# An antibody interface on an ASCH domain-containing protein

The surface covered by the binder centers on a helix that displays both polar and hydrophobic side chains. It extends into the loop that follows, across a short helix near the amino terminus, and out to a basic patch. The target is an ASCH domain-containing protein from Rhizobiaceae, possibly a single domain of it, and the binder is an antibody Fv. All structures and binding effects described here are predictions, and none has been measured.

Target sequence: MTQEIGLAEQFIPLINAGVKTATVRMGRRRYEIGPAELVTRKTRIPIMIEHVSFRQFSELTEQDAKLDGFAHRDELLQTLQTFYPSIELSSPVTIVRFIRV

Starting antibody: VH: EVQLVESGGGLVQPGGSLRLSCAASGFTSSSGPIHWVRQAPGKGLEWVASINRLLGSTYYADSVKGRFTISADTSKNTAYLQMNSLRAEDTAVYYCARKESPDIEYWGQGTLVTVSS VL: DIQMTQSPSSLSASVGDRVTITCRASQRVSPNSFFAWYQQKPGKAPKLLIYSADDLASGVPSRFSGSRSGTDFTLTISSLQPEDFATYYCQQRYANSPATFGQGTKVEIK

Here is the predicted structure of the unmutated complex.
């Protein structure tokens, strides 16, 4: 059984370039270390989850942004707000670190 | 019922000022960005300004920088557009817009601003 | 900043026709850019049709579709209906702001 993590189509190039090696989800989500797939409407990308951590939205850092494929923290925060319009500064988020297989 | 209602439009002389309001009700998110978009008679849509209340940032189109100020009062769930030094080319219907979710976006019905002697 | 050039500026078509509207960004777009298509009827506020380049907004009929190729974005109406008379705008937005609209495409029925 393989875990699935949704991925917006616009981020596939960042995955393919090796620039995006983490993803951030709103909420405290359960993921297990091991095999998973990044899933878009058109494709599935096999990955290995290596680390799962939790922060508040406001605690996301410049390093978190870079691992997620953004140049700056504010780009990460604004992008998450686009996907999660109800997000608040104290909202829990889950950071999933992965490598492609 | 989710609603956005613009108010504050009217007739004003060149060089004058107006303050527009965008009152929101029924949204489940309290902090999503609010956008002002205008449309001159017979013309296309032009983005004017946005406020990101959660992150504390404001953005303006070049055509209005230095003359318009966007603000919000979170306790009243209302955004404002203070328009100073108004020009004839600012004549337009002004809409506010806001997302409830990625696939649902609400627009008000607009408020007309006419800048004429 | 990015400019959106929309074509055609107007078109006439018959009910049942396939209609295609294109929008071109003037520069390479960032991965944190979002693309939308809007429909506007006379005297009404704009209505979101497509978000994130190819996702249908809530309640939008399946005859509408969006696609992206590089800096080119396409809105397609597979079979034009009488209620589809409107002006269509593309929009690019960097993670909620700033935003830029195309100049619009007016669709008229013969």
């Amino acid at each position: 059984m393989t875990q699935e993590i949704g991925l917006a189509e616009q981020f596939i190039p960042l995955i393919n370039a090796g620039v995006k090696t983490a993803t951030v989800r709103m909420g405290r989500r359960r993921y297990e270390i091991g095999p998973a797939e990044l899933v878009t409407r058109k494709t599935r990308i096999p990955i290995m989850i290596e680390h799962v951590s939790f922060r508040q939205f406001s605690e996301l850092t410049e390093q978190d942004a870079k691992l997620d494929g953004f140049a700056h923290r504010d780009e990460l925060l604004q992008t998450l707000q686009t996907f999660y319009p109800s997000i608040e500064l104290s909202s829990p988020v889950t950071i999933v670190r992965f490598i492609r297989v | 019922e989710v609603q956005l209602v613009e108010s504050g439009g009217g007739l004003v002389q060149p060089g004058g000022s107006l303050r527009l309001s965008c009152a929101a009700s029924g949204f489940t998110s309290s902090s999503g960005p609010i956008h002002w978009v205008r449309q001159a008679p017979g013309k296309g849509l032009e983005w004017v300004a946005s406020i990101n209340r959660l992150l504390g940032s404001t953005y303006y189109a070049d055509s209005v920088k230095g003359r318009f100020t966007i603000s919000a009062d979170t306790s009243k769930n209302t955004a404002y557009l203070q328009m100073n030094s108004l020009r004839a080319e600012d004549t337009a219907v002004y809409y506010c817009a806001r997302k409830e979710s990625p696939d649902i976006e609400y627009w008000g019905q607009g408020t007309l601003v006419t800048v004429s002697s | 900043d990015i400019q959106m050039t929309q074509s055609p500026s107007s078109l006439s078509a018959s009910v049942g026709d396939r209609v295609t509207i294109t929008c071109r960004a003037s520069q390479r777009v960032s991965p944190n850019s979002f693309f939308a298509w809007y429909q506007q009827k006379p005297g009404k506020a704009p209505k979101l049709l497509i978000y994130s380049a190819d996702d249908l907004a809530s309640g939008v009929p399946s005859r509408f579709s969006g696609s992206r190729s590089g800096t080119d974005f396409t809105l397609t109406i597979s079979s034009l209906q009488p209620e589809d008379f409107a002006t269509y705008y593309c929009q690019q937005r960097y993670a909620n702001s700033p935003a830029t609209f195309g100049q619009g495409t007016k669709v008229e029925i013969k």

Numbering runs sequentially along each chain and follows no antibody scheme. Antibody residues are marked heavy or light. At the start, the heavy loops H1 and H2 surround target Gln81 and reach the loop beyond it, while H3 meets target Phe83 and Pro85. Light Phe34 rests against target Gln10, Thr82 and Phe83, and light Asp54 and Asp55 form salt bridges with target Arg41. Each design is built from, and compared with, the current lead, the best design up to that point.

## The light loops along the central helix

The first design carries light p.Asn96Leu in L3 and is computed to be unfavorable. Asparagine only grazes target Gln78 and Gln81, whereas leucine lies against target Asp74, Glu75 and Gln78. A hydrocarbon side chain probably gains little among these polar and acidic groups, and the starting antibody remains the lead.

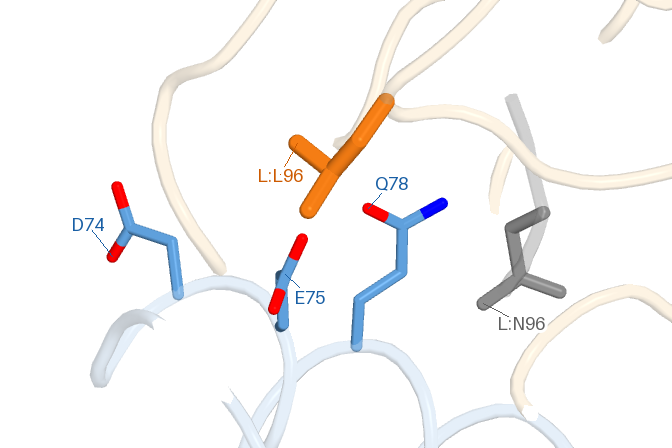
Light p.Asn96Leu beside target Asp74, Glu75 and Gln78, with the old binder laid onto the new pose (old side chain gray, new orange, target residues blue). These views use one predicted model apiece and draw its polar contacts as dashes; a bond that most other predictions lack is treated as absent in the text.

For light p.Pro98Ser, further along L3, the predicted effect is positive. Neither residue makes a lasting contact with the target, but light Asn96 gains a hydrogen bond to target Gln81 and light Phe34 reaches target Thr79. Releasing proline's backbone constraint may let the neighboring residues settle more closely. Light Ser98 is carried forward.

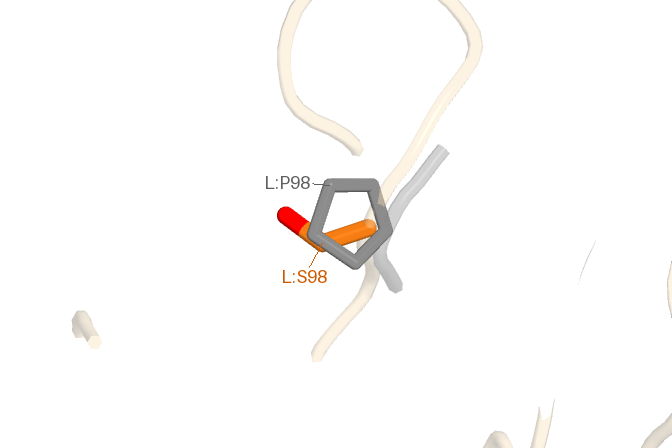
Light p.Pro98Ser, with no target residue near enough to be drawn.

In L1, light p.Asn32Gly leaves the score essentially unchanged. Asparagine's contact with target Phe70 gives way to a backbone hydrogen bond to target Glu75, which light Tyr94 and Ala95 now also touch. Heavy Ser29 and Ser31 lose contacts around target Ser86 and Glu88, so gains and losses may cancel. The replacement is not kept.

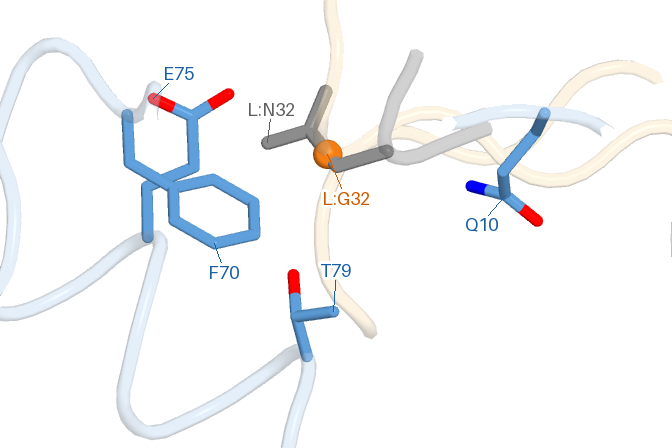
Light p.Asn32Gly with target Gln10, Phe70, Glu75 and Thr79.

The combination heavy p.Ser57Asp/light p.Asp55Thr/light p.Asn96Arg is far inferior by the score. Heavy Asp57, in H2, gains a hydrogen bond to target Gln78, but light Thr55, in L2, loses the salt bridge to target Arg41. Light Arg96 leaves target Gln78 and Gln81 for His72, Asp74 and Glu75, pairing its charge with Asp74. That new salt bridge does not rescue the design, which is set aside with no single cause identified.

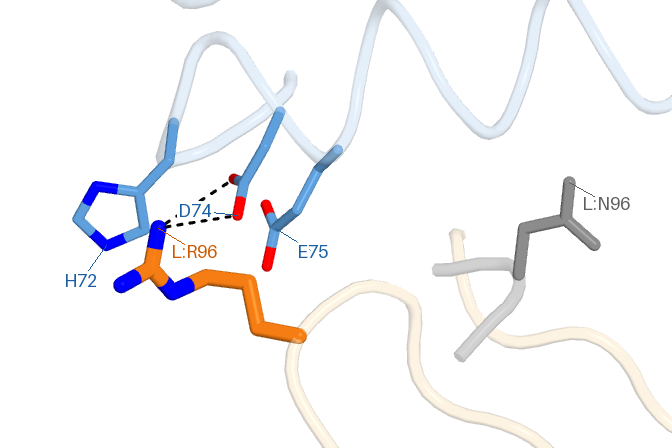
Light p.Asn96Arg near target His72, Asp74 and Glu75, with the old binder laid onto the new pose.

## The end of the helix and the adjoining loop

Heavy p.Gly32Ala, in H1, is computed to be favorable. Glycine sits at the fringe of target Gln81, while alanine forms a backbone-to-backbone hydrogen bond with target Pro85. Heavy Ser31 also bonds to Pro85, and heavy Ser29 shifts onto it as contacts with target Ser86 and Glu88 are given up. Alanine plausibly restricts H1 to a shape that matches the target's backbone. This design becomes the current lead.

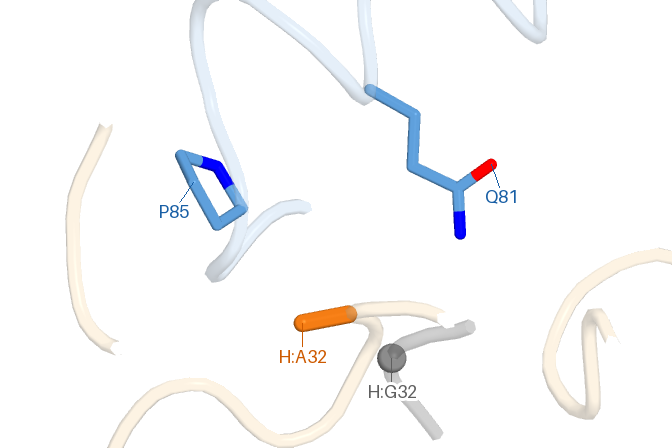
Heavy p.Gly32Ala with target Gln81 and Pro85.

When light p.Asn96Leu is made on this lead, the predicted effect is negative. The side chain moves from target Gln78 to Asp74 and Glu75, again placing a nonpolar group beside two carboxylates. Light Asn96 stays.

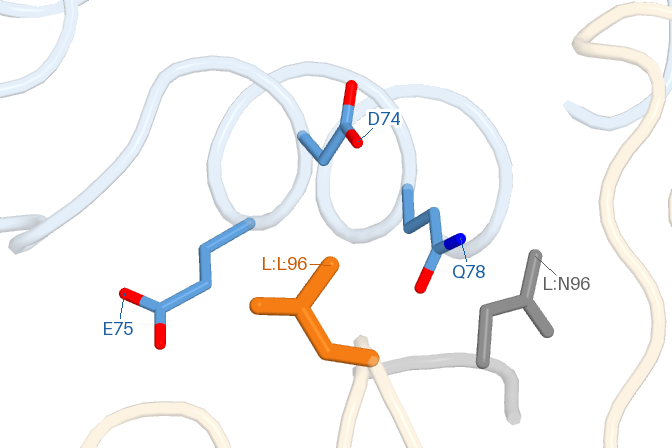
Light p.Asn96Leu near target Asp74, Glu75 and Gln78, with the old binder laid onto the new pose.

Heavy p.Thr28Asn/p.Leu55His/p.Pro102Met, spanning all three heavy loops, is computed to be strongly unfavorable. Heavy Asn28 loses threonine's marginal contact with target Ser86, heavy His55 brings a polar ring against target Leu77, and heavy Met102 trades target Pro85 for Thr82 while keeping Phe83. The backbone-to-backbone bonds from heavy Ser31 and Ala32 to Pro85 also disappear. Either the added polarity or the rearranged H1 could contribute, and none of the three replacements is retained.

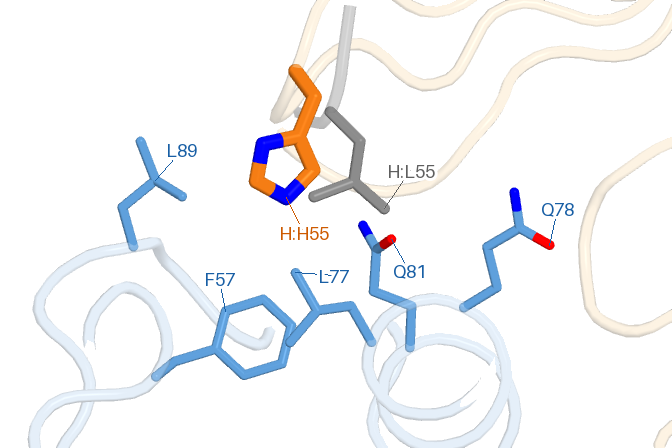
Heavy p.Leu55His among target Phe57, Leu77, Gln78, Gln81 and Leu89.

## Between the two helices

Light p.Phe34Tyr adds one hydroxyl to L1, and its predicted effect is strongly negative. Phenylalanine nestles against target Gln10, Thr82 and Phe83, whereas tyrosine keeps only a glancing contact with Thr82. Light Ala95 also loses target Gln78. The site appears to lack room, or a bonding partner, for the hydroxyl, so the lead keeps phenylalanine.

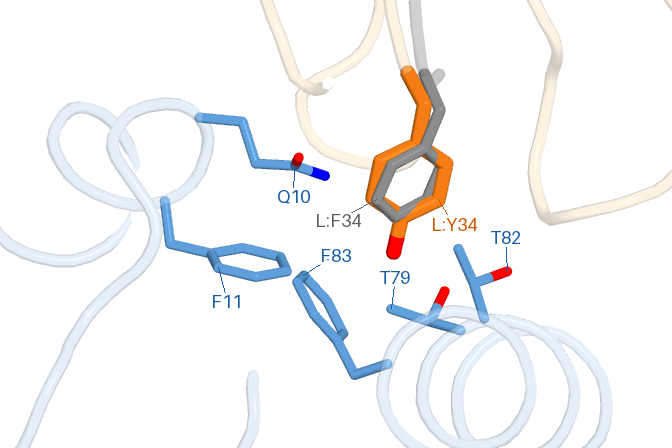
Light p.Phe34Tyr with target Gln10, Phe11, Thr79, Thr82 and Phe83.

Applied to the current lead, light p.Asn32Gly is computed to be neutral. Here asparagine touches target Phe70 and hydrogen-bonds to Glu75 and Thr79, all of which glycine merely brushes. Neighbors seem to compensate: light Ser30 bonds to Glu75 and light Pro31 reaches Phe70, although light Tyr94 loses its own bond to Glu75. The lead is unchanged.

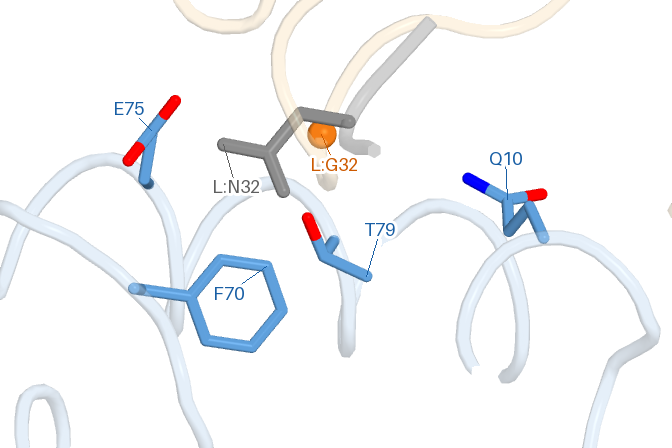
Light p.Asn32Gly beside target Gln10, Phe70, Glu75 and Thr79.

The design with heavy p.Ser31Gln/heavy p.Ala32Tyr/light p.Ala95Thr is markedly inferior by the score. Heavy Gln31 gains a hydrogen bond to target Glu88, heavy Tyr32 bonds to the backbone of target Thr82, and light Thr95 adds target Glu75 to its contact with Gln78. However, both heavy positions lose their hydrogen bonds to target Pro85, and heavy Leu54 and Pro102 part from target Ile87 and Phe83, respectively. The larger side chains may disturb a close fit, though their effects cannot be separated. All three are discarded.

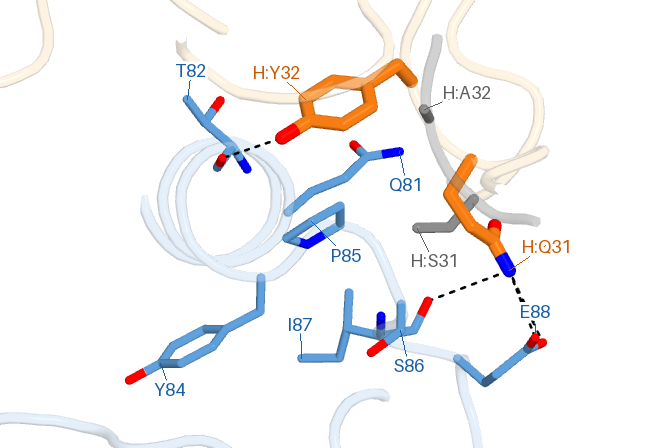
Heavy p.Ser31Gln/p.Ala32Tyr along the target segment that includes Gln81, Thr82, Pro85, Ile87 and Glu88.

With heavy p.Ser30Phe/light p.Phe34Tyr/light p.Tyr94Gly, the predicted effect is negative and large. Heavy Phe30 gives up serine's hydrogen bond to target Glu88 and only skims Pro85, while light Gly94 loses the bond to target Glu75. Light Tyr34 retains target Thr82 but not Gln10 or Phe83. Since that replacement is costly alone, it may explain much of the decline, and the lead stands.

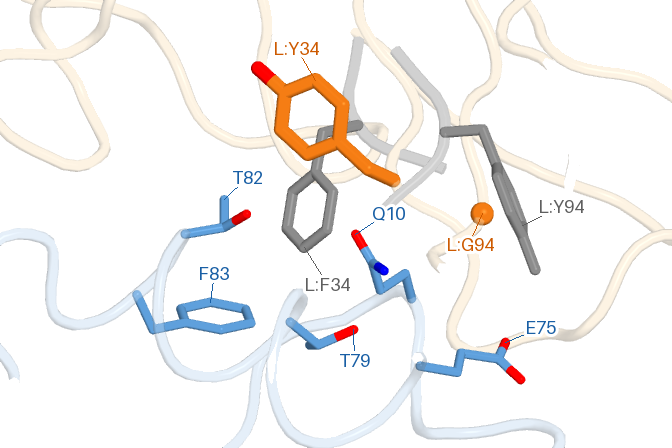
Light p.Phe34Tyr/p.Tyr94Gly with target Gln10, Glu75, Thr79, Thr82 and Phe83.

## The hydrophobic side of the helix

Heavy p.Leu54Arg, in H2, is computed to be highly unfavorable. Leucine fits among target Phe57, Gln81, Ile87, Glu88 and Leu89. The arginine variant cannot be placed reliably on the target, so its contacts are unknown. A long, charged side chain is probably ill suited to this largely hydrophobic site, despite the nearby glutamate, and leucine is retained.

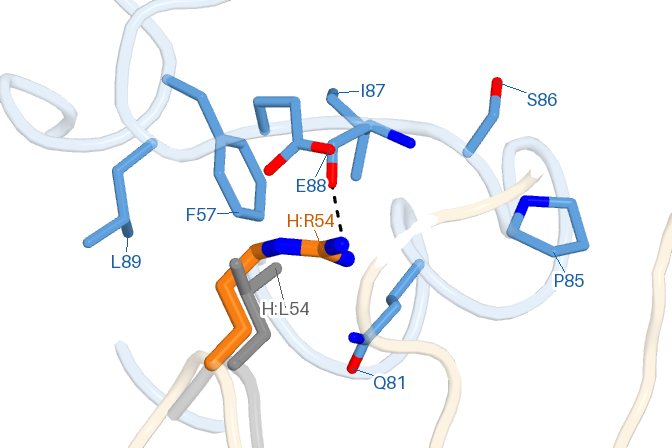
Heavy p.Leu54Arg with target Phe57, Gln81, Ile87, Glu88 and Leu89.

In H3, heavy p.Pro102Ile has no appreciable predicted effect. Isoleucine keeps proline's contact with target Phe83 but not with Pro85. Heavy Ser29 and Ser31 also lose interactions with Pro85, while light Asn96 gains a hydrogen bond to target Gln81. Either nonpolar residue seems adequate beside Phe83, and proline stays in the lead.

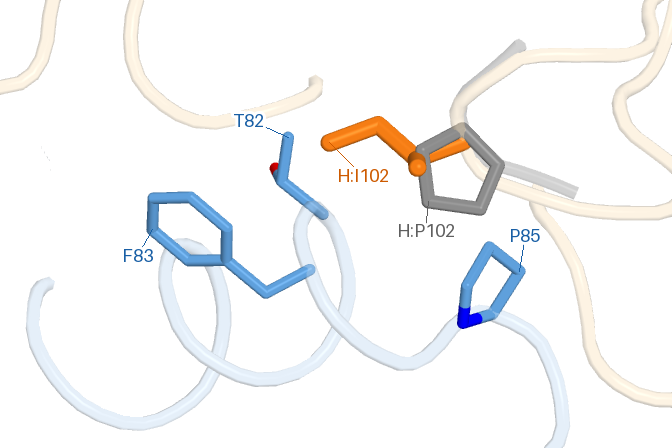
Heavy p.Pro102Ile with target Thr82, Phe83 and Pro85.

Heavy p.Pro33Gln/light p.Phe34His/light p.Ala95Leu gives a design that is greatly inferior by the score. The original residues sit by target Gln81, the Gln10–Thr82–Phe83 site and Gln78, respectively, but the new complex is too uncertain to interpret. A polar ring at light position 34 is a plausible liability, given the tyrosine result, but it is not tested alone. The design is dropped.

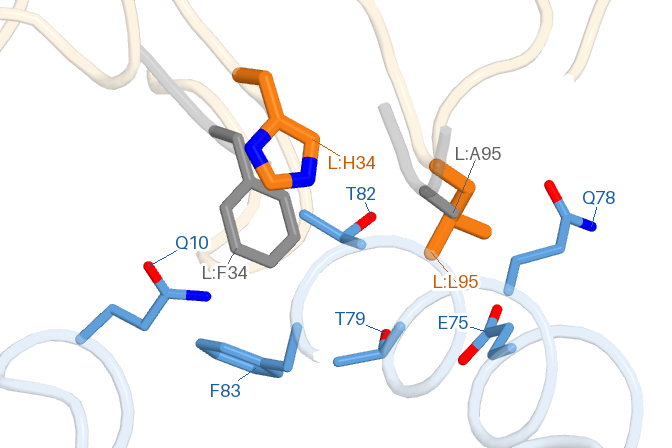
Light p.Phe34His/p.Ala95Leu with target Gln10, Glu75, Gln78, Thr82 and Phe83.

Heavy p.Leu55Phe/heavy p.Pro102Ile/light p.Asn32Gly is superior by the score. Where leucine touches only target Leu77, heavy Phe55 spans Phe57, Leu77 and Gln78, taking over the Phe57 contact from heavy Leu54. Heavy Ile102 lies against target Thr82 and Phe83, and target Glu75 bonds to the backbone of light Gly32 and to light Ser30. The broader hydrophobic coverage is an appealing explanation, but the phenylalanine is not isolated, and replacements that are neutral singly may help together. All three enter the current lead.

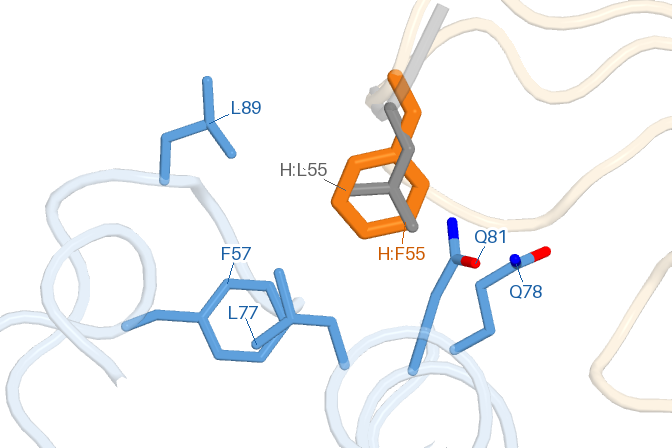
Heavy p.Leu55Phe among target Phe57, Leu77, Gln78, Gln81 and Leu89.

## The rim around target Glu75

Light p.Ser97Gly, in L3, makes little difference to the score. Both residues lie at the edge of contact with target Gln78. Light Ala95 shifts from Gln78 to target Glu75, which light Tyr94 releases, and heavy Thr28 loses a bond to target Ser86. The serine side chain appears to contribute little, but it remains in the lead.

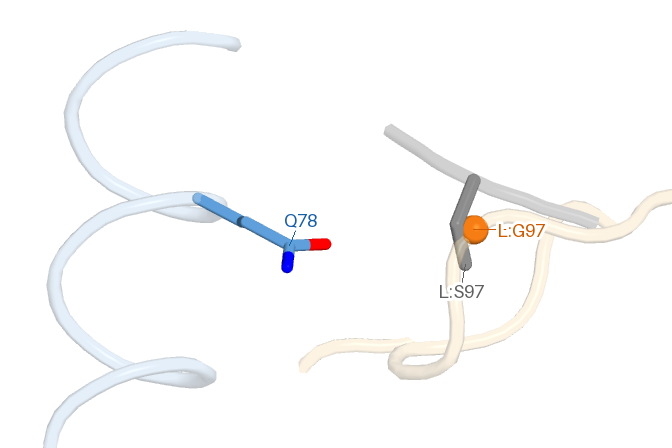
Light p.Ser97Gly beside target Gln78.

The reversion light p.Gly32Asn is computed to be unfavorable. Asparagine regains target Phe70 at the cost of the backbone bond to Glu75. Across the interface, heavy Thr28 loses its bond to target Ser86 and heavy Ser31 its backbone-to-backbone bond to Pro85. Glycine, neutral in earlier backgrounds, therefore helps alongside heavy Phe55 and Ile102, perhaps by letting both chains seat together. It is kept.

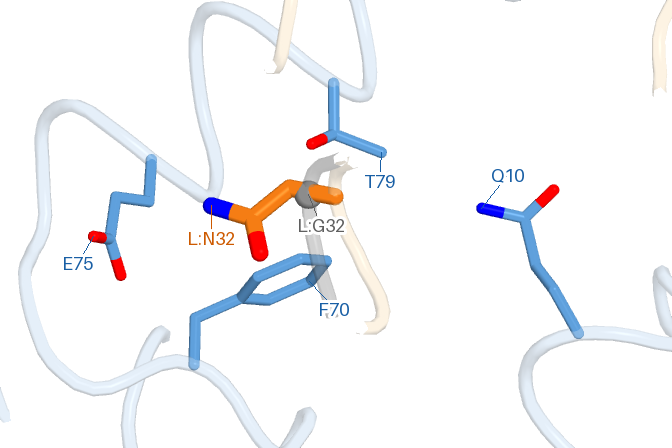
Light p.Gly32Asn with target Gln10, Phe70, Glu75 and Thr79.

For light p.Ser30Asn, in L1, the predicted effect is negligible. Serine's hydrogen bond to target Glu75 fades to a marginal contact, but light Tyr94 forms one in its place. This glutamate seems able to use alternative donors, and the lead keeps serine.

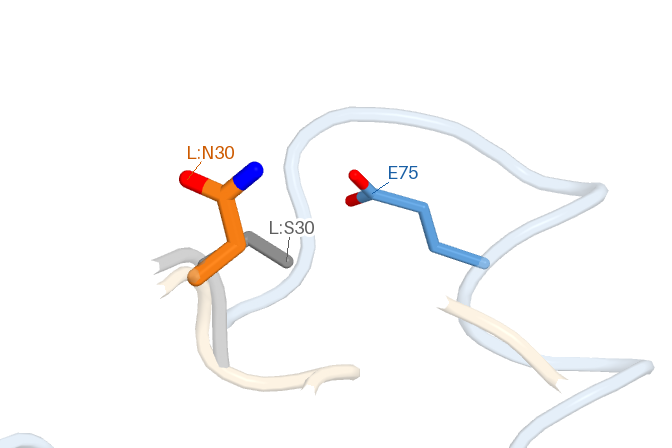
Light p.Ser30Asn beside target Glu75.

## The interface as a whole

The best design combines heavy p.Gly32Ala/p.Leu55Phe/p.Pro102Ile with light p.Asn32Gly/p.Pro98Ser. It is far superior to the starting antibody by the score, and its interface is predicted with confidence.

Final antibody: VH: EVQLVESGGGLVQPGGSLRLSCAASGFTSSSAPIHWVRQAPGKGLEWVASINRLFGSTYYADSVKGRFTISADTSKNTAYLQMNSLRAEDTAVYYCARKESIDIEYWGQGTLVTVSS VL: DIQMTQSPSSLSASVGDRVTITCRASQRVSPGSFFAWYQQKPGKAPKLLIYSADDLASGVPSRFSGSRSGTDFTLTISSLQPEDFATYYCQQRYANSSATFGQGTKVEIK

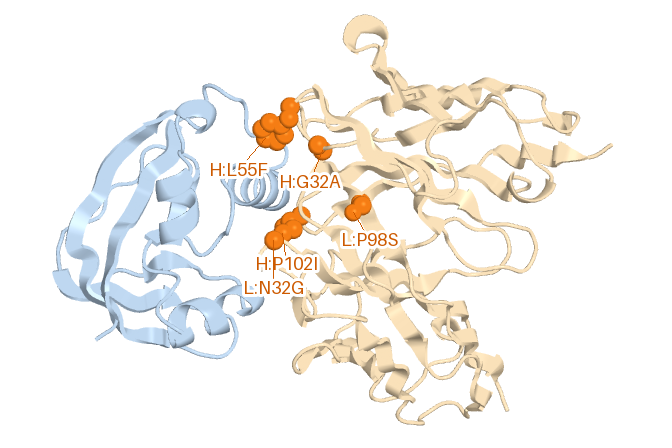
The final complex, with the target pale blue, the binder pale orange and the side chains that differ from the start as orange spheres.

The predictions favor two nonpolar anchors: light Phe34 against target Gln10, Thr79, Thr82 and Phe83, and heavy Leu54 beside target Gln81 and Leu89. A hydroxyl on the first or an arginine at the second carries a large computed cost. Heavy Phe55 and Ile102 extend the hydrophobic coverage over target Phe57, Leu77 and Phe83, although the evidence for their benefit comes only from a combined design.

Around these anchors, the predictions favor compact residues and well-placed hydrogen bonds. Heavy Ser31 and Ala32 pair with the target backbone at Pro85. Light Asn96 bonds to target Gln78, Gln81 and Thr82, and leucine is best avoided there. Light Ser98 is preferred to proline without touching the target, and light Gly32 suits target Glu75 once heavy Phe55 and Ile102 are present. Light Asp54 and Asp55 complement the basic patch of target Arg41 and Lys42, though their contribution is not isolated. Bulkier side chains in H1 and a new salt bridge to target Asp74 appear only in combinations with poor predicted outcomes, so neither is supported as a route to stronger computed binding.